The feature that stands out on this face of the target is a tryptophan in a β-strand, part of the Trp-Gly-Arg motif that gives the WGR domain its name. Positively charged arginines surround it, from the neighboring strands and from a nearby helix. The target is a WGR domain-containing protein from Methylothermaceae, and the stretch used here may be only one domain of it.

Target sequence: MDTDAWVKLRWEKESRYYEAHLHQDLWGEWIVTRVWGRRGGRLGRVLHVPCPSRADGMKLLRQIDRTRQRHGYRCVRIDGPYSVNSG

In that numbering the tryptophan is W36. Close to it lie Y18 and R34 on strands, and R68, R70 and H71 on a helix, with K13 and R16 on another part of the sheet. The helix carrying L60, Q63, I64 and T67 borders the site. The surface is therefore strongly basic, with an aromatic patch and a modest greasy one.

The binder was a nanobody, a single antibody domain that reaches its target mostly through three loops, CDR1 to CDR3. Its residues are numbered simply along the chain.

Starting binder: EVQLQESGGGLVQAGGSLRLSCAASGRTSSILSVGWFRQAPGKEREFVAEIDFEEDDTYYADSVKGRFTISRDNAKNTVYLQMNSLKPEDTAVYYCAAELASVDQPEYWGQGTQVTVSS

Predicted starting complex, target first:
Amino acid sequence: MDTDAWVKLRWEKESRYYEAHLHQDLWGEWIVTRVWGRRGGRLGRVLHVPCPSRADGMKLLRQIDRTRQRHGYRCVRIDGPYSVNSG
Amino acid sequence: EVQLQESGGGLVQAGGSLRLSCAASGRTSSILSVGWFRQAPGKEREFVAEIDFEEDDTYYADSVKGRFTISRDNAKNTVYLQMNSLKPEDTAVYYCAAELASVDQPEYWGQGTQVTVSS
């Protein structure tokens, strides 16, 4: 079994937050989980995107990052191996 | 799968207006955002405007703020770019693009529509 690092990113803008988690479910399937909402609120939105591979999940993370930066979010936390500035 | 079809491009005099349309078909419930991008000959593609369905918000490049408005029609699966006070430097091929809730097709780009602004 290959050991692959999970990645968690968090962006914030004013009272808003956005998170993306590249991780595996109980069966080892790769997932990108997107979570967003307002800080201090009890409700947030969650979207799970199944990925065929970790590499596909990483490509999706980079796309999410580009979109959040374009929308004025600032990355406030990176957990795991993540390479910025890929294009 | 999702497909996007742009329309509404053409030739217009400086100071004039055009409205571009981006009609979505297929699995449109997977669309998270729709944006407009443009590319002039010999230049890199640049962001113009975007409507984000997750955030319920709109975003504009500085060069178009106050002149362009992005909107959507709630019933027609169509996003519009209203372009007012057009300038020759707005001349480009305009593309609509969608971010999708899908790894197999994380985004889709339309084929582009030409906008030409003459002096």
């Amino acid at each position: 079994m290959d050991t692959d690092a999970w990645v968690k990113l968090r962006w914030e803008k004013e009272s808003r937050y956005y998170e993306a988690h590249l991780h595996q479910d109980l069966w080892g399937e790769w997932i990108v989980t997107r979570v967003w909402g307002r800080r201090g609120g009890r409700l947030g939105r969650v979207l799970h995107v199944p990925c065929p591979s970790r590499a596909d999940g990483m490509k999706l993370l980079r796309q999410i990052d580009r979109t959040r930066q374009r929308h004025g979010y600032r990355c406030v936390r990176i957990d795991g191996p993540y390479s910025v500035n890929s294009g | 799968e999702v497909q996007l079809q742009e329309s509404g491009g053409g030739l217009v005099q400086a100071g004039g207006s055009l409205r571009l349309s981006c009609a979505a078909s297929g699995r449109t419930s997977s669309i998270l955002s729709v944006g407009w991008f443009r590319q002039a000959p010999g230049k890199e593609r640049e962001f113009v405007a975007e409507i984000d369905f997750e955030e319920d918000d709109t975003y504009y490049a500085d060069s178009v703020k106050g002149r362009f408005t992005i909107s959507r029609d709630n019933a027609k699966n169509t996003v519009y770019l209203q372009m007012n006070s057009l300038k020759p430097e707005d001349t480009a091929v305009y593309y609509c693009a969608a971010e999708l809730a899908s790894v197999d097709q994380p985004e889709y780009w339309g084929q582009g529509t030409q906008v030409t602004v003459s002096s």

Its CDR2 was rich in acids: E50, D52, E54, E55 and D57 all faced the target's basic residues. From CDR3, E99 paired with the target's R34, and V103 sat against its C51, P52, D56 and L60.

Every structure and every verdict below came from computation, a model's opinion of the interface rather than a laboratory measurement. Each design changed the best one so far, called the reference.

The first edit was E107→N, near the end of the binder's CDR3. E107 had only a marginal contact with the target's Q63. Predicted binding stayed about the same, so the reference was kept. N107 did form a hydrogen bond to Q63, but one polar contact at the rim probably adds little.

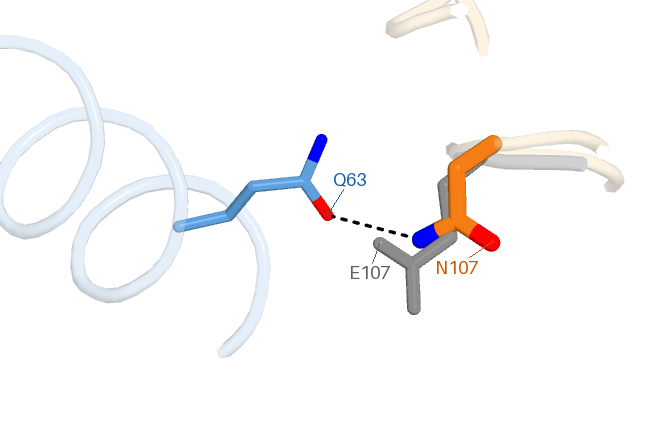
Close-up of the E107→N edit, with the old side chain in gray, the new one in orange and the target's Q63 in blue. Each close-up shows one of several predicted models, with close polar atoms joined by dashes; the text goes by what most predictions agree on, which may be fewer bonds.

Next came D104→S, also in CDR3, where D104 lay loosely near the target's P52. The modelled interface neither improved nor deteriorated to speak of, and the reference stood. S104 had no steady contact with the target. Since D104 had little to lose, the flat result is unsurprising.

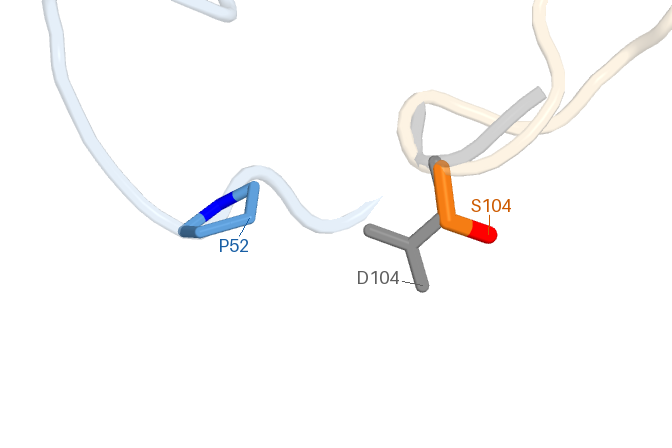
Close-up of the D104→S edit beside the target's P52.

The following edit, S33→V, was in CDR1. S33 had no steady contact with the target. This design was a better predicted binder and became the reference. V33 now rested against the target's H71, and the whole pose shifted. The binder's E54 let go of Y18 and R34 and paired with R45, while E55 gained contacts with K13 and R16. A greasy side chain against the histidine may have helped, but the shift makes it hard to say how much.

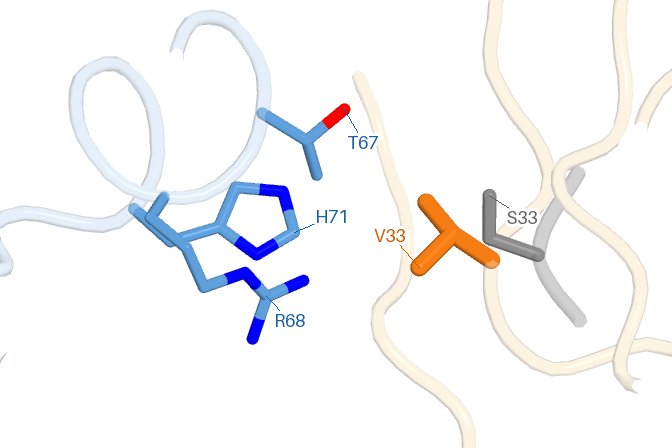
Close-up of the S33→V edit, with the target's T67, R68 and H71.

In the new reference, E54 of CDR2 made a hydrogen bond to the target's W36 and a salt bridge to R45. The edit E54→K swapped its negative charge for a positive one. It was predicted to destabilize the complex severely, and the reference was unchanged. The model did not settle on a reliable placement, so K54's contacts cannot be read. Repulsion between a lysine and the surrounding arginines is the likely cause.

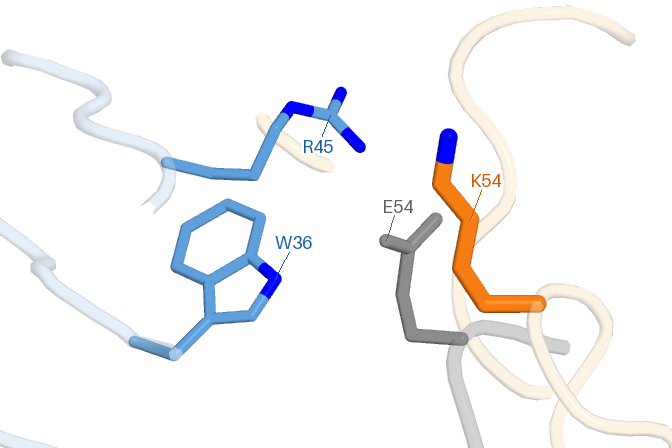
Close-up of the E54→K edit, laid onto the earlier design's pose, with the target's W36 and R45.

E99→D shortened an acid in CDR3 while keeping its charge. E99 had a salt bridge to the target's R34 and a hydrogen bond to T67. The edit was predicted to weaken binding, and E99 stayed. Again the model gave no dependable pose, so the contacts do not explain the loss. One plausible reading is that the shorter acid could not reach as far.

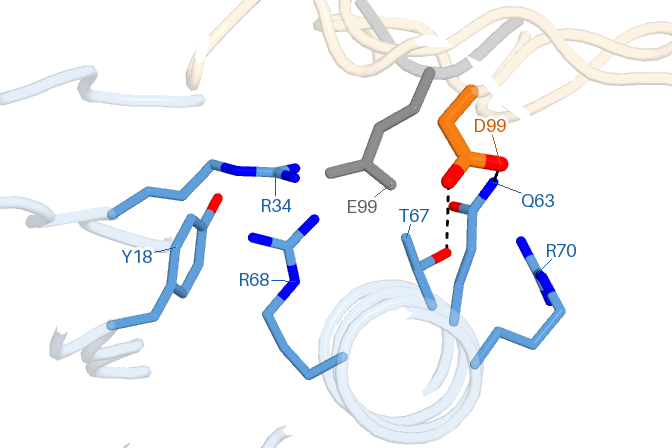
Close-up of the E99→D edit, with the target's Y18, R34, Q63, T67, R68 and R70.

The same shortening was then made in CDR2, as E54→D. E54 was still joined to the target's W36 and R45. Here the modelled interface improved, and D54 was carried forward. D54 made a hydrogen bond to Y18 and a salt bridge to R34, lay against Y18 and W36, and its backbone also bonded to W36. Elsewhere the pose shifted: the binder's E99 moved from R34 to R70, D57 paired with R16, and F47 lost its contact with R70. The smaller acid probably fits closer to the tryptophan.

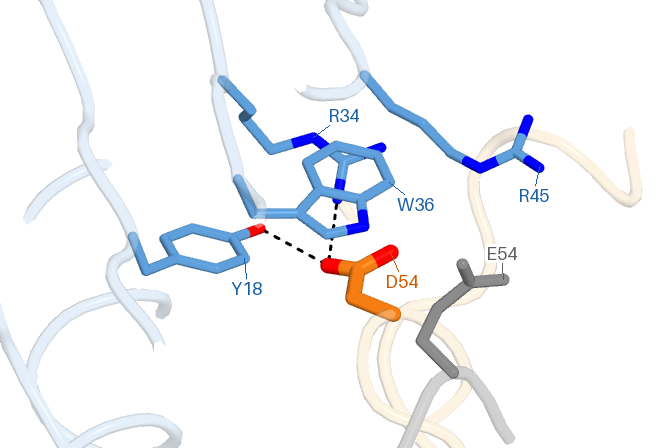
Close-up of the E54→D edit, with the target's Y18, R34, W36 and R45.

A101→L enlarged a small CDR3 residue that touched only the target's R34. The resulting design was a better predicted binder and became the reference. L101 kept R34 and added V49, L60 and I64, while the neighboring S102 gained a backbone hydrogen bond to Q63. The binder's V103 gave up C51 and P52 in exchange. The likely gain is greasy surface buried against greasy surface.

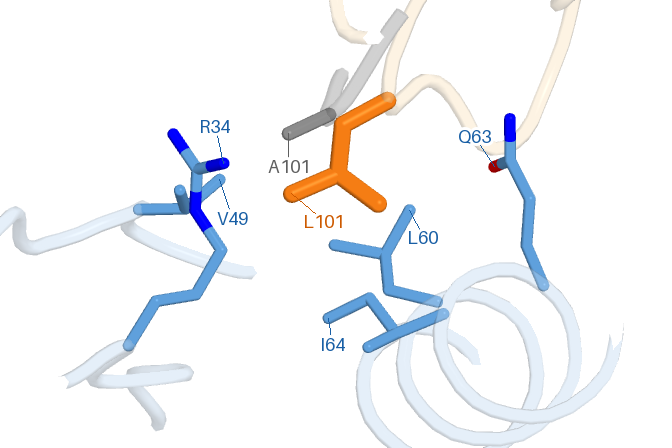
Close-up of the A101→L edit, with the target's R34, V49, L60, Q63 and I64.

D54→E then put the longer acid back into the improved background. D54 held the target's Y18, W36 and R34, including the backbone bond to W36. The edit was predicted to weaken binding greatly, and D54 was retained. E54 recovered the side-chain contacts with Y18, W36 and R34, but the backbone bond was gone. The pose moved too, and the binder's D57 lost K13 while E99 swapped R70 for R34. The extra length seems to cost the loop its close approach.

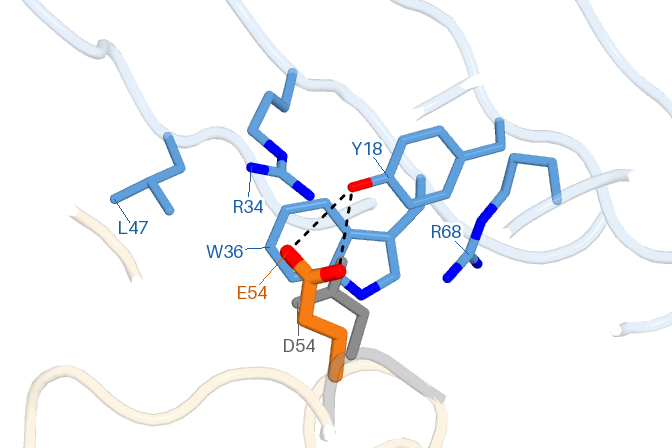
Close-up of the D54→E edit, with the target's Y18, R34, W36, L47 and R68.

The next design carried two edits, V34→M in CDR1 and E55→D in CDR2. V34 had no steady contact with the target, whereas E55 had salt bridges to its R16 and R68 and both bonded to and lay against Y73. Together the edits were predicted to strengthen binding, and both were kept. M34 still made no steady contact. D55 held its salt bridge to R68 and its hydrogen bond to Y73, but only rested against R16. The contacts do not clearly account for the gain, and the two edits were never separated, so neither can claim it.

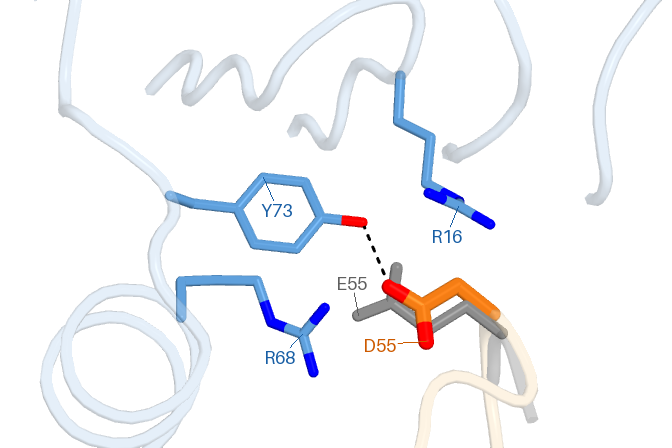
Close-up of the E55→D edit, with the target's R16, R68 and Y73.

S102→I placed a larger, greasy side chain in CDR3, where S102 reached the target's Q63 only through its backbone. Predicted binding was essentially level, and the reference remained. I102 lost that bond and lay only loosely near L60 and Q63. The binder's L32 gained T67, while D55 lost R16 and L101 lost V49. Small gains and losses may simply have offset one another.

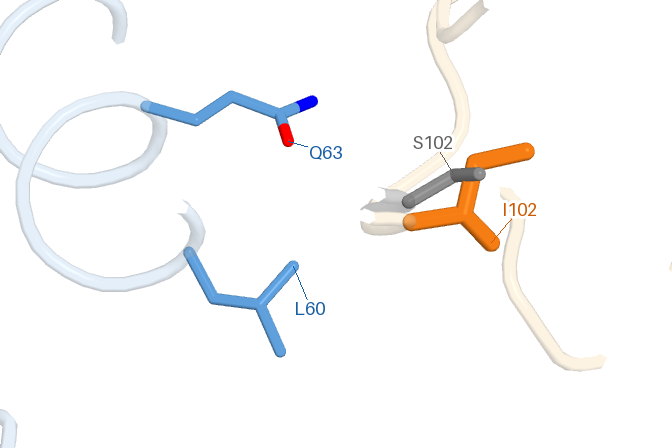
Close-up of the S102→I edit, with the target's L60 and Q63.

L101→I tested the shape of the greasy side chain at a position that touched the target's R34, V49, L60, Q63 and I64. The two designs were predicted to be about equally stable complexes, so L101 stayed. I101 kept R34 and I64 but not the others, and the binder's L32 and E50 gained T67 and H71. Isoleucine is as greasy as leucine and the same size, which may be what matters here.

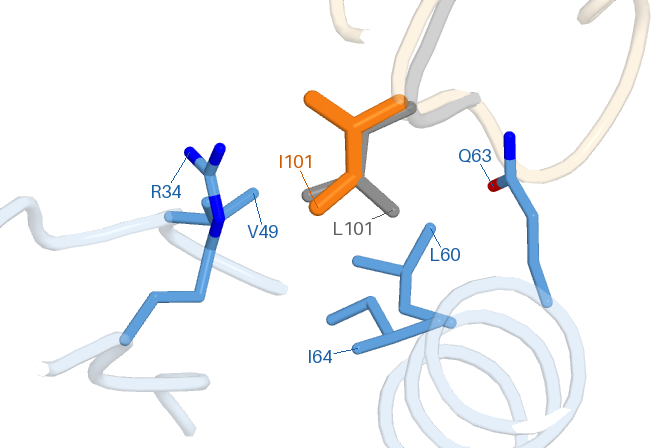
Close-up of the L101→I edit, with the target's R34, V49, L60, Q63 and I64.

P106→I, further along CDR3, replaced a proline that only grazed the target's Q63. It made no real difference to the modelled interface, and the reference held. I106 did sit against Q63, and the binder's V103 gained K59, but D55 lost R16. A greasy side chain gains little from a polar glutamine, which may be why the extra contact did not count.

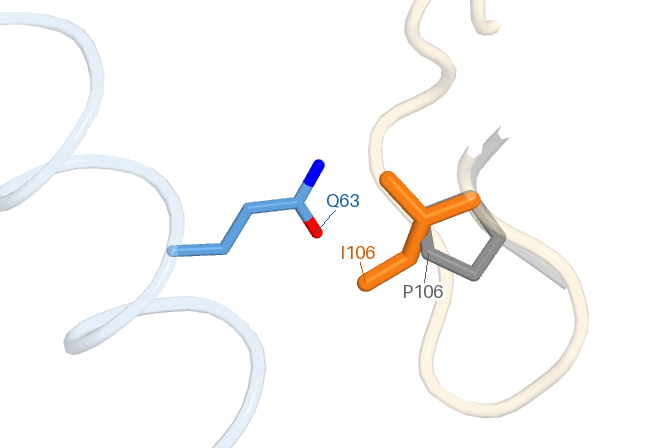
Close-up of the P106→I edit, with the target's Q63.

Y59→L removed an aromatic ring from the end of CDR2. Y59 lay against the target's H71, bonded to that residue's backbone, and also bonded to K13. The modelled interface deteriorated badly, and Y59 was kept. L59 still touched H71 and added R70, yet the binder's V33 lost H71 and E99 lost T67. Either the ring or the hydroxyl could be the missing piece; this design alone cannot tell them apart.

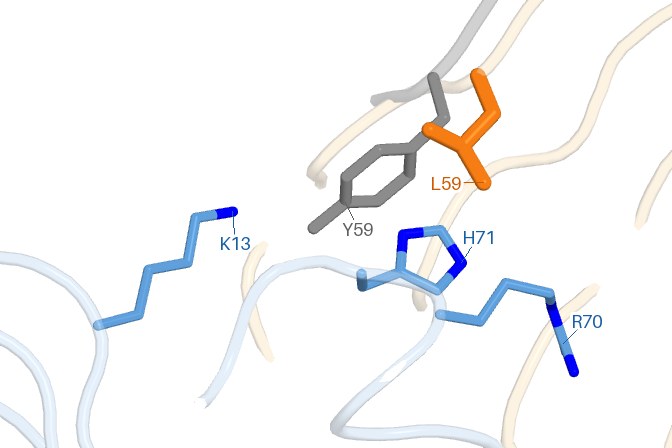
Close-up of the Y59→L edit, with the target's K13, R70 and H71.

S102→W tried a much bulkier side chain where S102 made its backbone bond to the target's Q63. This was a poorer predicted binder, and S102 stayed. W102 kept the bond and covered C51, P52, D56 and L60, but the binder's L101 lost R34 and I64, and D55 lost R16. The large ring probably crowded its neighbor, so new contacts came at the expense of older ones.

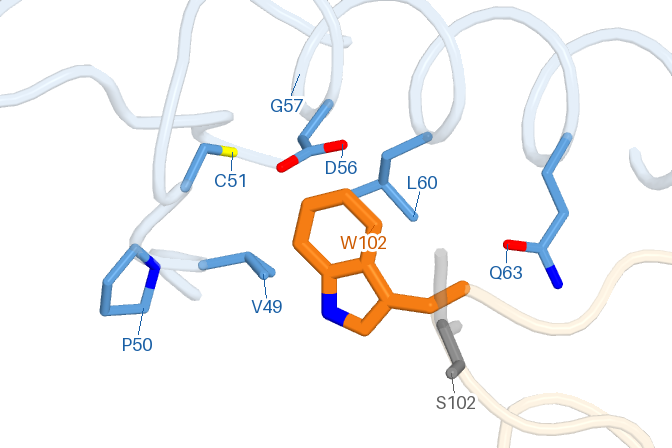
Close-up of the S102→W edit, with the target's V49, P50, C51, D56, G57, L60 and Q63.

D55→Y exchanged an acid for an aromatic ring in CDR2. D55 had a salt bridge to the target's R68, a hydrogen bond to Y73 and a contact with R16. The edit was predicted to destabilize the complex by a wide margin, so D55 remained. Y55 lay across R16, W36, G37 and Y73 and bonded to the backbone of Y17 and G37. Losing the negative charge beside R68 is the likeliest cost, and the binder's D57 also lost K13.

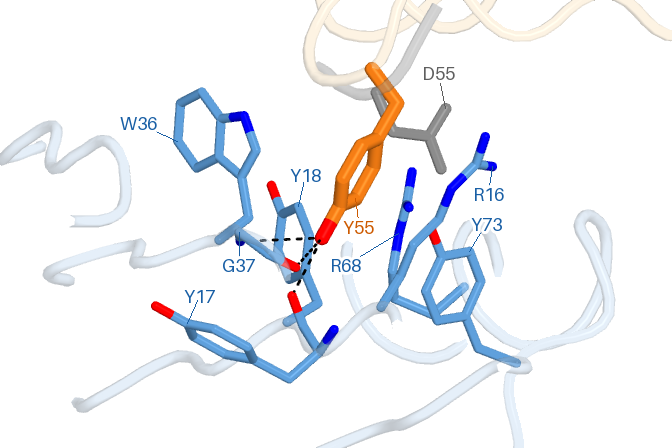
Close-up of the D55→Y edit, with the target's R16, Y17, Y18, W36, G37, R68 and Y73.

Y59→F kept the ring and removed only the hydroxyl, which had bonded to the target's K13 and to the backbone of H71. Predicted binding hardly changed, and Y59 was retained. F59 still lay against H71 without either bond. Set beside the leucine design, this suggests that the aromatic ring matters more here than the hydroxyl.

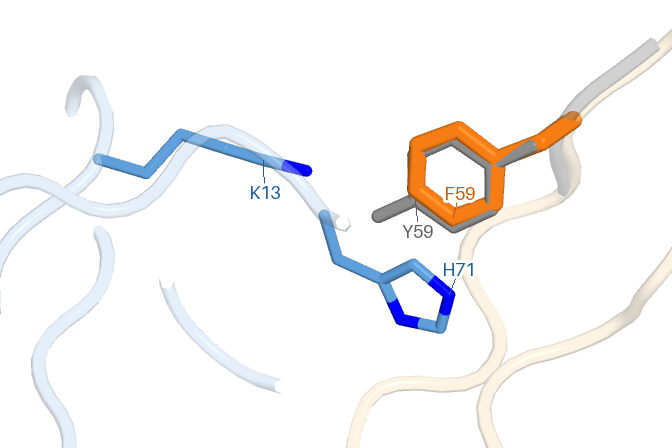
Close-up of the Y59→F edit, with the target's K13 and H71.

D52→E lengthened another CDR2 acid, one with a salt bridge to the target's R68 and both a hydrogen bond to and contact with H71. It was predicted to weaken binding greatly, and D52 stayed. E52 kept all of those contacts. The damage showed next door, where the binder's D54 lost Y18 and its backbone bond to W36. The longer side chain may have pushed the loop out of place.

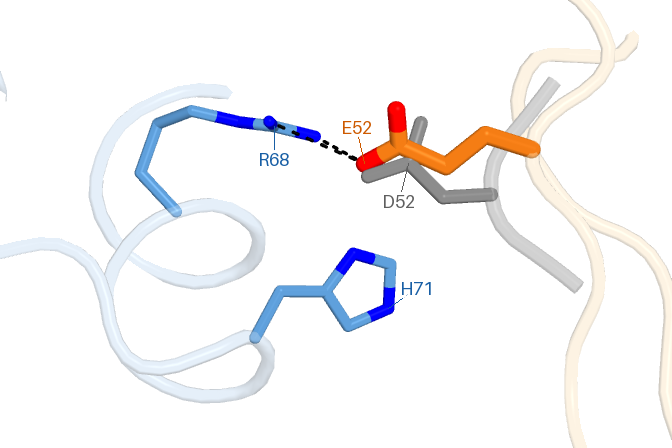
Close-up of the D52→E edit, with the target's R68 and H71.

D57→H, at the far end of CDR2, replaced an acid with salt bridges to the target's K13 and R16. The design was predicted to bind less well, and D57 was kept. H57 stayed only loosely near both residues. Histidine carries no negative charge to offer two basic partners, which is probably why it fell short.

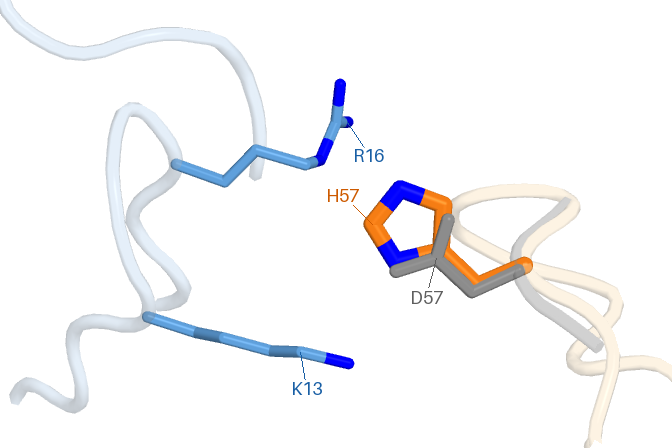
Close-up of the D57→H edit, with the target's K13 and R16.

The best design overall was therefore the one that had gathered S33→V, E54→D, A101→L, and the pair V34→M and E55→D. It was predicted to bind far better than the starting binder, with a confidently modelled interface.

Final binder: EVQLQESGGGLVQAGGSLRLSCAASGRTSSILVMGWFRQAPGKEREFVAEIDFDDDDTYYADSVKGRFTISRDNAKNTVYLQMNSLKPEDTAVYYCAAELLSVDQPEYWGQGTQVTVSS

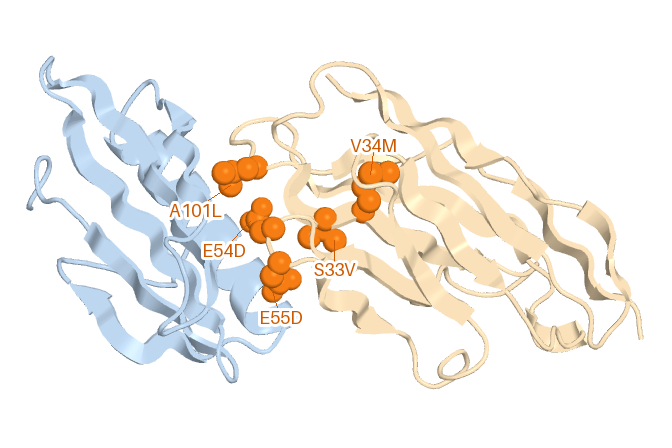
The whole final complex, with the target in pale blue, the binder in pale orange and the side chains that differ from the start as orange spheres.

What does this target want from a binder? The predictions favor a CDR2 lined with acids, facing the target's basic residues, and they are particular about length. At 54, beside W36, Y18 and R34, aspartate was favored over glutamate in two different backgrounds, and lysine did very badly. At 52, facing R68 and H71, aspartate was again strongly favored over glutamate. At 55, near R68 and Y73, an acid is favored over tyrosine; aspartate's edge over glutamate is unproven, because it arrived together with M34. At 57, an acid suits K13 and R16 better than histidine. E50, which reached R70 and H71, was never varied.

CDR3 needs a different mix. Position 99 favored glutamate over the shorter aspartate, though that was tested only in an earlier reference. Position 101 wants a greasy side chain of leucine's or isoleucine's size against R34 and I64. Position 102 accepted serine or isoleucine, but tryptophan was too much. Positions 104, 106 and 107 tolerated their edits, so they look like poor places to seek large gains.

Around H71, the predictions favor an aromatic ring at 59, with or without its hydroxyl, and valine rather than serine at 33. The things to avoid are positive charge near the arginines, acids of the wrong length, and bulk that displaces a neighbor. New contacts alone are a weak guide: several designs gained them and were still predicted to be no better, or worse.